# Nanobody mutations against an anti-sigma factor antagonist

The target is an anti-sigma factor antagonist from Chloroflexota.

Target sequence: MIEIDVKQEDKVTIVELHGRLDSEGARKVRDELMPVAEAGSRVLLDMSDVDYMSSAGLRVLVMFYRKVDATAGAIVMTGLNQRIRDVMEMTGFLDFFSTSETREEALQALKS

Starting nanobody binder, numbered sequentially along its chain: EVQLVESGGGLVQAGGSLRLSCVASGITSGLDFTAWYRQPPGNERDWVATILDSRSSAADSVKGRFTVSRDNAKNTLYLQMNSLEPEDTATYYCWDLEGDIWGQGTLVTVSS

Predicted complex (target, then binder):
Amino acid sequence: MIEIDVKQEDKVTIVELHGRLDSEGARKVRDELMPVAEAGSRVLLDMSDVDYMSSAGLRVLVMFYRKVDATAGAIVMTGLNQRIRDVMEMTGFLDFFSTSETREEALQALKS
Amino acid sequence: EVQLVESGGGLVQAGGSLRLSCVASGITSGLDFTAWYRQPPGNERDWVATILDSRSSAADSVKGRFTVSRDNAKNTLYLQMNSLEPEDTATYYCWDLEGDIWGQGTLVTVSS
Repeated sequence: MIEIDVKQEDKVTIVELHGRLDSEGARKVRDELMPVAEAGSRVLLDMSDVDYMSSAGLRVLVMFYRKVDATAGAIVMTGLNQRIRDVMEMTGFLDFFSTSETREEALQALKS
Repeated sequence: EVQLVESGGGLVQAGGSLRLSCVASGITSGLDFTAWYRQPPGNERDWVATILDSRSSAADSVKGRFTVSRDNAKNTLYLQMNSLEPEDTATYYCWDLEGDIWGQGTLVTVSS
């Protein structure tokens, strides 16, 4: 089960994910996050409370990244624990995302 | 719906080169999220290289020697393998993230 909080801070959309990015979680993320990918959007994706990710979860993150990029937006991911980071490295998709260790660093990257 | 078929494997001497192909049949969008993996004899399947749109990434163990590319007109993913070493001996598979499907594999044997 995944919970999704979306809030706005200035021009940055902050998306907080809580729980598991399994098959059901991936569907929820796709349905609730694709509207966020508007032209020129600046998205901070906070993964600090995500403790599991399946291939379906990875696929939805990649699809979201591509949509934001295609609309000339920017996305920065923060708070990856080692388990999630390992999954993304083992599939080779980590190198495609902009990441930061802290939320503050991610906000700075998105404001510039 | 999407089917992946690898080819181009064979026996090669250390220091040699091979180019593997992965042909997708079915829906043409199936190669946007694709990767190469390999399974050495008696070992688990390891990530080799990933392509997302026009960008690519490779595992440290093959970086600088292996290059992944895609030909959209042919719905084909390639893996160019140079400076092959005996440790590169494995069955090579392509994997499509969107469909979560694998090809049947092509065997590469590198002799010393």

Every structure and binding effect described here is computed rather than measured.

## CDR2 and CDR3 against the target helices

Trial 1. Binder Leu52 rests against target Val62, Tyr65, Arg66, Phe93 and Phe96, and binder Leu97 against target Leu58, Arg59, Val62 and Phe93. True or false: Leu52→Ile/Leu97→Met would outperform the starting design, the first incumbent.

Result: False; predicted binding is far worse, and no reliable complex emerges. Both replacements are hydrophobic, which suggests that shape matters at one or both sites.

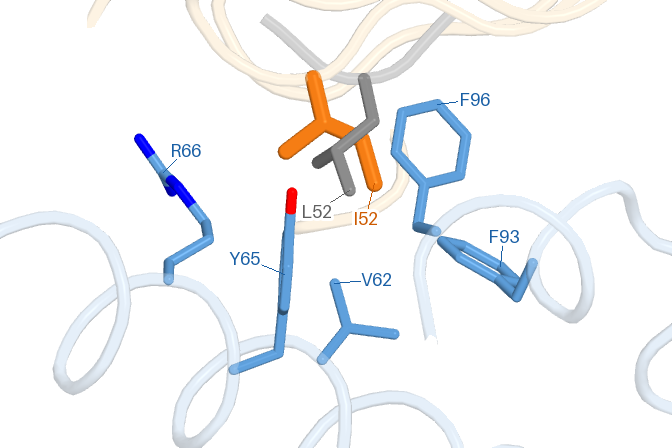
Leu52→Ile near target Val62, Tyr65 and Phe96, with the old side chain gray, the new one orange and target residues blue. The close-ups each come from a single predicted structure, whose polar contacts are dashed; the description keeps to bonds found in a majority of the models.

Trial 2. Binder Arg55 hydrogen-bonds to target Tyr65 and touches Phe96; binder Asp100 hydrogen-bonds to target Ser55. Does Arg55→Lys/Asp100→Glu reduce binding?

Result: No, predicted binding increases, and both mutations enter the incumbent. The contacts persist, while Lys55 adds a salt bridge to target Asp69 and Glu100 settles against target Ser55. Keeping each charge while adjusting its reach may improve the fit, though either mutation could be responsible.

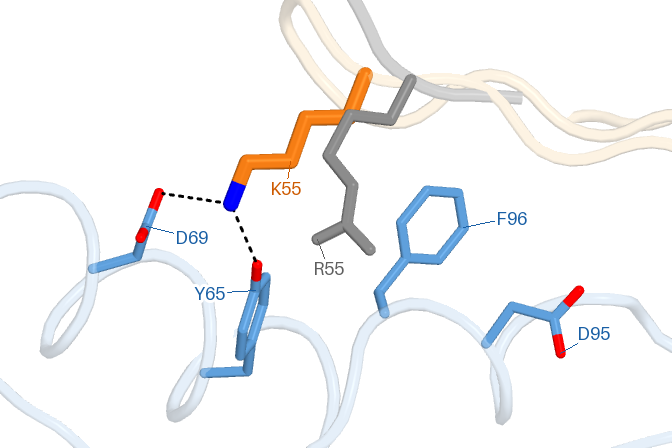
Arg55→Lys near target Tyr65, Asp69, Asp95 and Phe96.

Trial 3. Binder Thr50 hydrogen-bonds to the backbone of target Thr91 and touches Gly92, Phe93 and Phe96; binder Asp53 forms a salt bridge with target Arg66. Does Thr50→Leu/Asp53→Trp impair binding?

Result: Yes, modelled binding is severely impaired, and the binder cannot be placed with confidence. Leucine lacks the hydroxyl and tryptophan the charge, so lost polar links or added bulk are plausible causes.

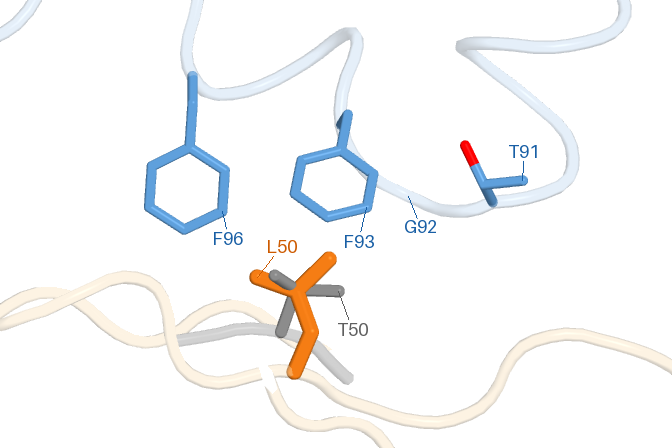
Thr50→Leu near target Thr91, Gly92, Phe93 and Phe96.

Trial 4. Binder Thr50 holds the target's Thr91 backbone, while binder Ser57 hydrogen-bonds to target Asp95 and touches Phe96. Would Thr50→Asn/Ser57→Thr compromise the binder's hold?

Result: Yes, the predicted hold is much weaker. Asn50 bonds to the backbone of both target Thr91 and Gly92, but Thr57 keeps only its contact with target Phe96. Losing target Asp95 may outweigh the added bond.

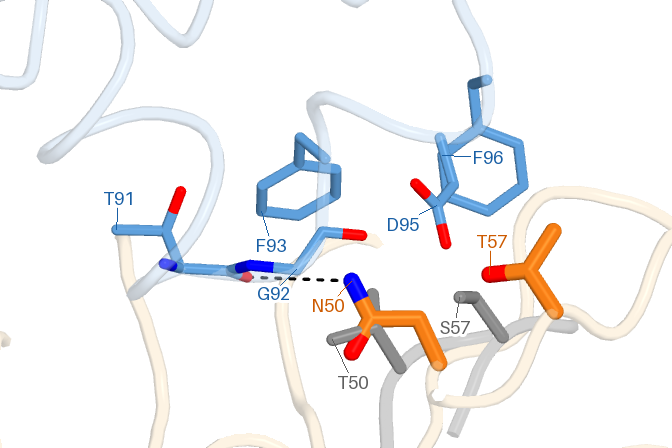
Thr50→Asn/Ser57→Thr near target Thr91, Gly92, Asp95 and Phe96.

Trial 5. Binder Leu52 now touches target Val62, Tyr65, Arg66 and Phe96, and binder Glu100 bonds to target Ser55. Does Leu52→Phe/Glu100→His make this a weaker binder?

Result: Yes, it is predicted to be far weaker. Phe52 trades target Tyr65 for Phe93, His100 only grazes the target, and binder Lys55 loses its links to target Tyr65 and Asp69. The larger ring at 52 may displace its neighbours.

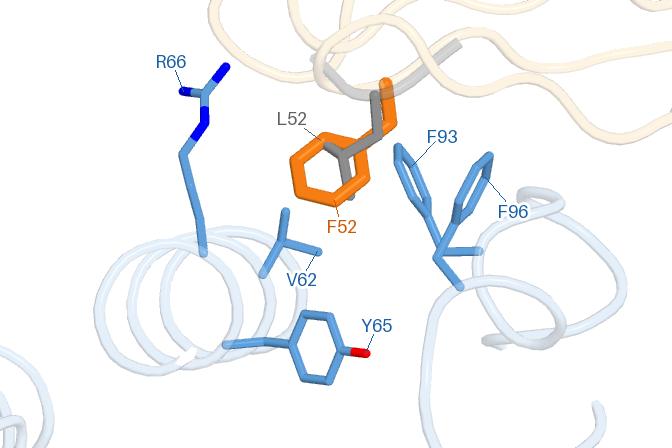
Leu52→Phe near target Val62, Tyr65, Arg66, Phe93 and Phe96.

Trial 6. Binder Asp53 pairs with target Arg66, and binder Leu97 lies against target Ser55, Leu58, Arg59 and Phe93. True or false: Asp53→Glu/Leu97→Asp would outperform the incumbent.

Result: False; computed binding falls sharply, with no dependable arrangement of the pair. Charge probably suits the partly nonpolar site of Leu97 poorly, although the longer acid at 53 could also contribute.

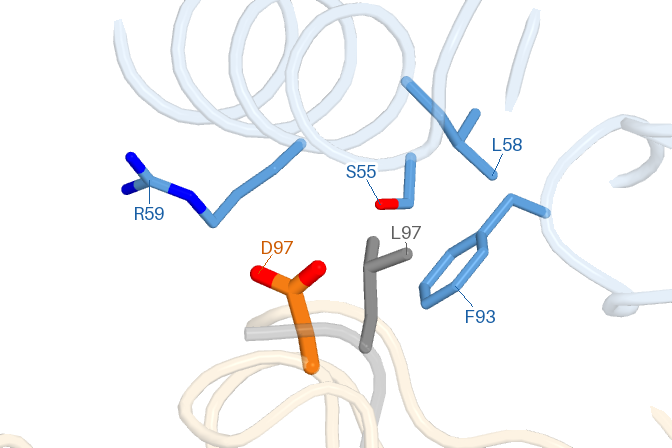
Leu97→Asp, overlaid on the earlier design's pose, near target Ser55, Leu58, Arg59 and Phe93.

Trial 7. Binder Leu52 sits among target Val62, Tyr65, Arg66 and Phe96, the last of which binder Ser56 just brushes. Does Leu52→Asp/Ser56→Gln reduce binding?

Result: Yes, predicted binding drops greatly. Gln56 stays peripheral. Asp52 keeps target Phe96 and forms a salt bridge with Arg66, but binder Asp32 and Asp53 lose theirs. The new acid seems to compete for the arginine while sacrificing hydrophobic packing.

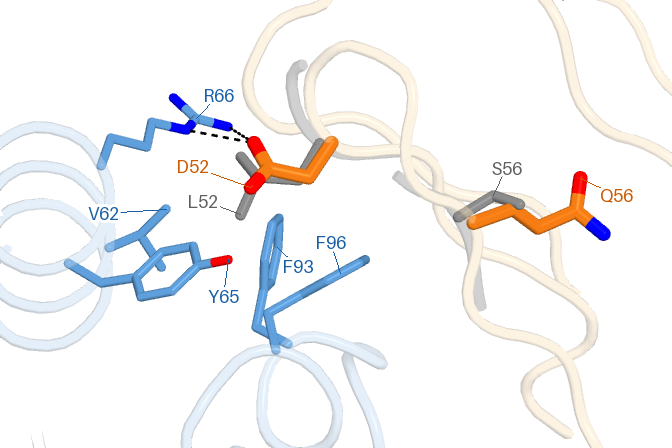
Leu52→Asp/Ser56→Gln near target Val62, Tyr65, Arg66 and Phe96.

Trial 8. Binder Leu52 and Lys55 both contact target Tyr65 and Phe96, and the lysine pairs with target Asp69. Does Leu52→Val/Lys55→Leu impair binding?

Result: Yes, expected binding is badly impaired, and the new contacts are uncertain. Valine has less reach, and a leucine side chain cannot make lysine's polar bonds; either could explain the loss.

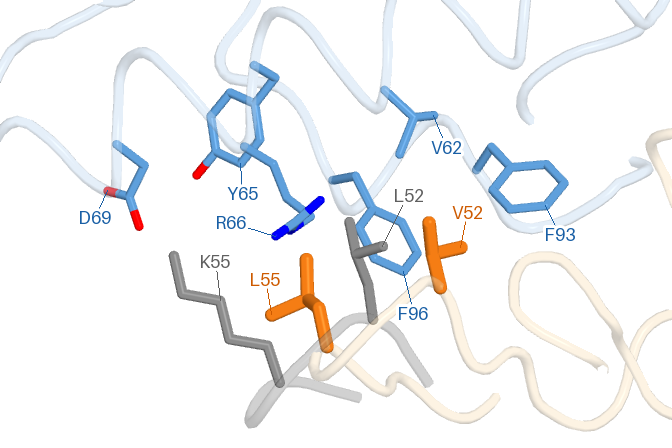
Leu52→Val/Lys55→Leu near target Tyr65, Arg66, Asp69 and Phe96.

## Around target Arg59 and Arg66

Trial 9. Binder Asp32 forms a salt bridge with target Arg66, and binder Glu98 leans on target Arg59. Would Asp32→Pro/Glu98→Phe compromise the hold?

Result: Unlikely; the hold is predicted to tighten, and both mutations join the incumbent. Pro32 still touches target Arg66, without the bridge, while Phe98 spans target Arg59, Val62 and Met63. Covering this nonpolar patch plausibly helps, but neither mutation is tested alone.

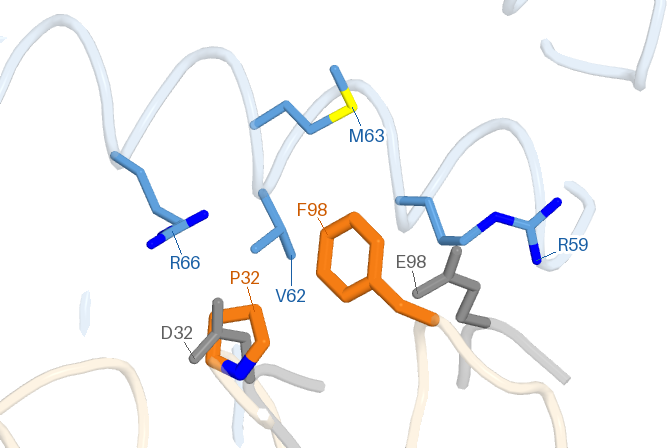
Asp32→Pro/Glu98→Phe near target Arg59, Val62, Met63 and Arg66.

Trial 10. Binder Leu97 now contacts target Leu58, Arg59 and Val62; binder Glu100 bonds to target Ser55 and pairs with Arg59. Does Leu97→Ile/Glu100→Asp make a weaker binder?

Result: Yes, a much weaker one in the prediction. Ile97 merely skims target Arg59, and Asp100 keeps the salt bridge but loses the hydrogen bond. Earlier branching at 97 and a shorter chain at 100 may both limit reach.

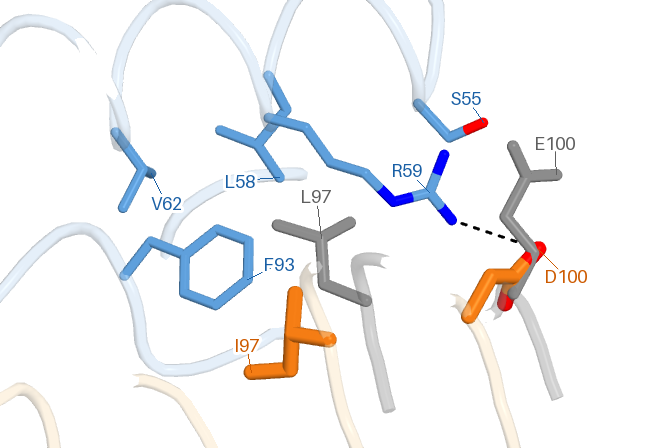
Leu97→Ile/Glu100→Asp near target Ser55, Leu58, Arg59 and Val62.

Trial 11. Binder Leu52 now meets target Tyr65, Arg66, Phe93 and Phe96, while binder Leu97 covers target Leu58, Arg59 and Val62. True or false: Leu52→Asn/Leu97→Ile would outperform the incumbent.

Result: False; it is predicted to bind far less well and yields no trustworthy complex. A polar amide probably fits the aromatic cluster poorly, and isoleucine may again fall short at 97.

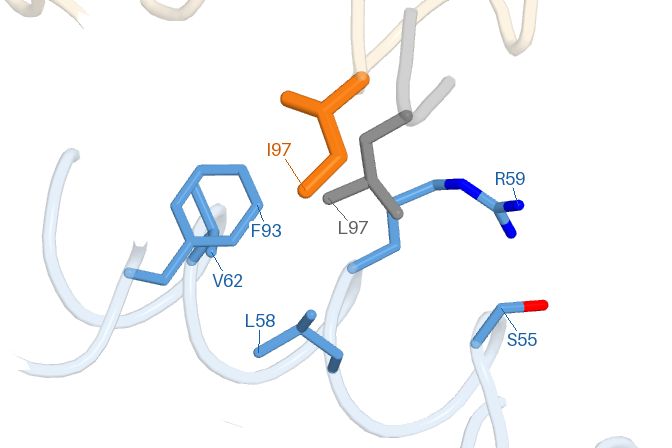
Leu97→Ile near target Leu58, Arg59, Val62 and Phe93.

## CDR2 beside target Phe96

Trial 12. Binder Ser56 grazes target Phe96, and binder Gly99 makes no lasting target contact. Does Ser56→Thr/Gly99→Asp reduce binding?

Result: No, predicted binding holds about level, and the incumbent stays. Neither new residue engages the target any further, which probably explains the tolerance. Binder Ser57 shifts its hydrogen bond from target Asp95 to the Gly92 backbone.

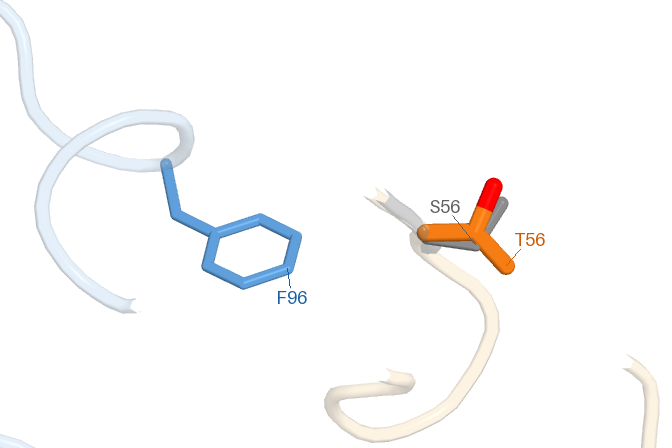
Ser56→Thr near target Phe96.

Trial 13. Binder Leu52 sits against the target's aromatic cluster, and binder Ser57 bonds to target Asp95. Does Leu52→Glu/Ser57→Val impair binding?

Result: Yes, computed binding suffers heavily, with no convincing placement of the binder. Likely causes are a charge among the aromatic rings and the missing hydroxyl at 57.

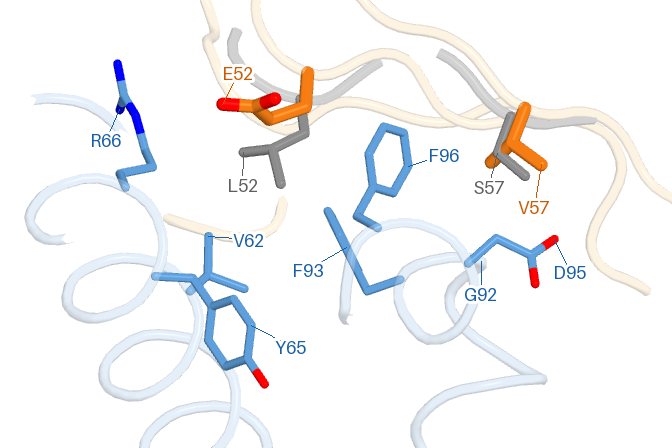
Leu52→Glu/Ser57→Val near target Tyr65, Phe93, Asp95 and Phe96.

Trial 14. Binder Asp53 pairs with target Arg66, while binder Ser56 scarcely reaches target Phe96. Would Asp53→Gln/Ser56→Trp compromise the hold?

Result: Yes, the predicted hold loosens. Gln53 replaces the salt bridge with a hydrogen bond, Trp56 gains no real contact, and binder Lys55 loses its bond to target Tyr65. Neutralizing the acid may cost attraction that the large ring does not restore.

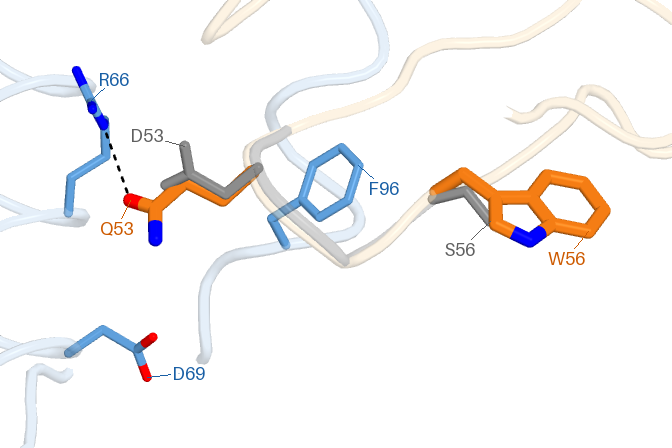
Asp53→Gln/Ser56→Trp near target Arg66, Asp69 and Phe96.

## Nonpolar contacts across the binder loops

Trial 15. Binder Pro32 rests on target Arg66, and binder Trp95 on target Thr91. Does Pro32→Ala/Trp95→Phe make a weaker binder?

Result: Yes, modelled binding is far weaker. Ala32 hardly reaches the arginine, Phe95 has no stable target contact, and binder Leu97 leaves target Leu58 and Arg59 for Thr91. The smaller side chains may leave gaps that unsettle nearby packing.

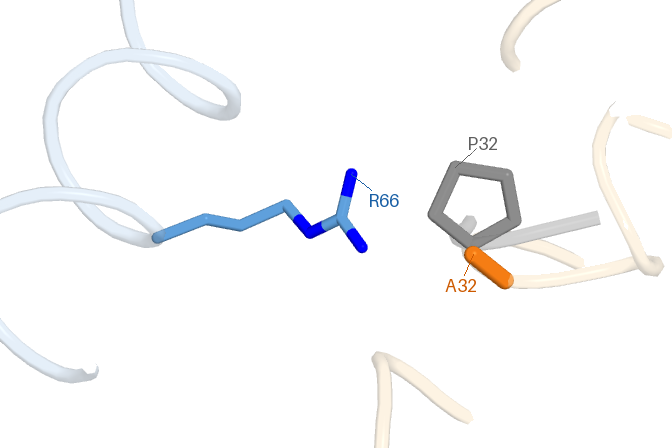
Pro32→Ala near target Arg66.

Trial 16. Binder Leu52 touches target Tyr65, Arg66, Phe93 and Phe96; binder Phe98 covers target Arg59, Val62 and Met63. True or false: Leu52→Ile/Phe98→Leu would outperform the incumbent.

Result: False; it is predicted to underperform. Ile52 keeps the same partners, but Leu98 retains only target Arg59, and binder Lys55 loses its bond to target Tyr65. Reduced coverage at 98 is a plausible cause, though altered branching at 52 may contribute.

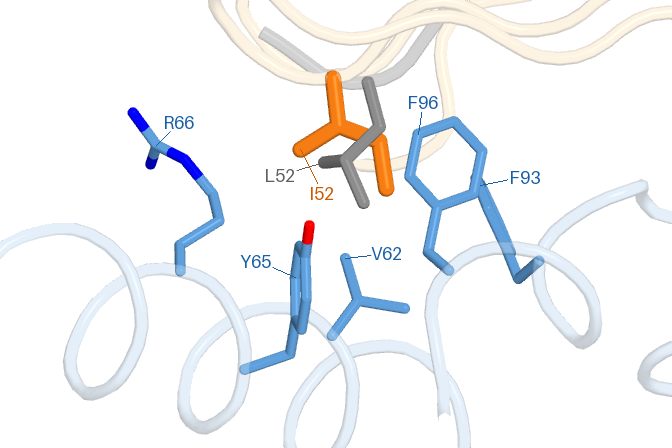
Leu52→Ile near target Tyr65, Arg66, Phe93 and Phe96.

## The whole interface

The best design comes from trial 9 and carries Asp32→Pro/Arg55→Lys/Glu98→Phe/Asp100→Glu. It is predicted to bind far better than the starting design, through a confidently modelled interface.

Final sequence: EVQLVESGGGLVQAGGSLRLSCVASGITSGLPFTAWYRQPPGNERDWVATILDSKSSAADSVKGRFTVSRDNAKNTLYLQMNSLEPEDTATYYCWDLFGEIWGQGTLVTVSS

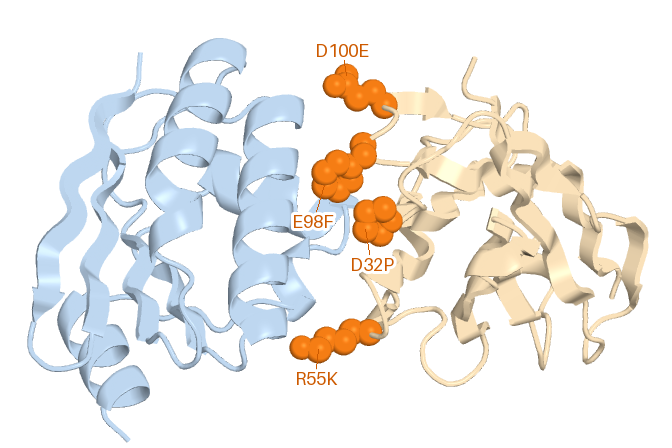
The final complex, with the target pale blue, the binder pale orange and side chains that differ from the start as orange spheres.

The predictions favor a closely fitted hydrophobic centre: binder Leu52 against target Tyr65, Phe93 and Phe96, binder Leu97 against target Leu58, Arg59 and Val62, and an aromatic ring at binder position 98 reaching target Val62 and Met63. Binder Pro32, Phe33, Trp47 and Trp95 extend that packing.

Around this centre, they favor polar side chains of suitable length. Binder Asp53, Lys55 and Glu100 complement the charges of target Arg66, Asp69 and Arg59, respectively. Binder Tyr37 and Thr50 hydrogen-bond to the target's Met90 and Thr91 backbone, and binder Ser57 to target Asp95. Binder positions 56 and 99 appear to tolerate modest change, while 33, 37 and 47 are untested.

Because every trial pairs mutations, lessons about single positions remain inferences. With that caution, the predictions favor avoiding polar or reshaped replacements for the two leucines, smaller side chains at binder positions 32, 95 and 98, and changes that give up the polar links at 50, 53, 55, 57 and 100.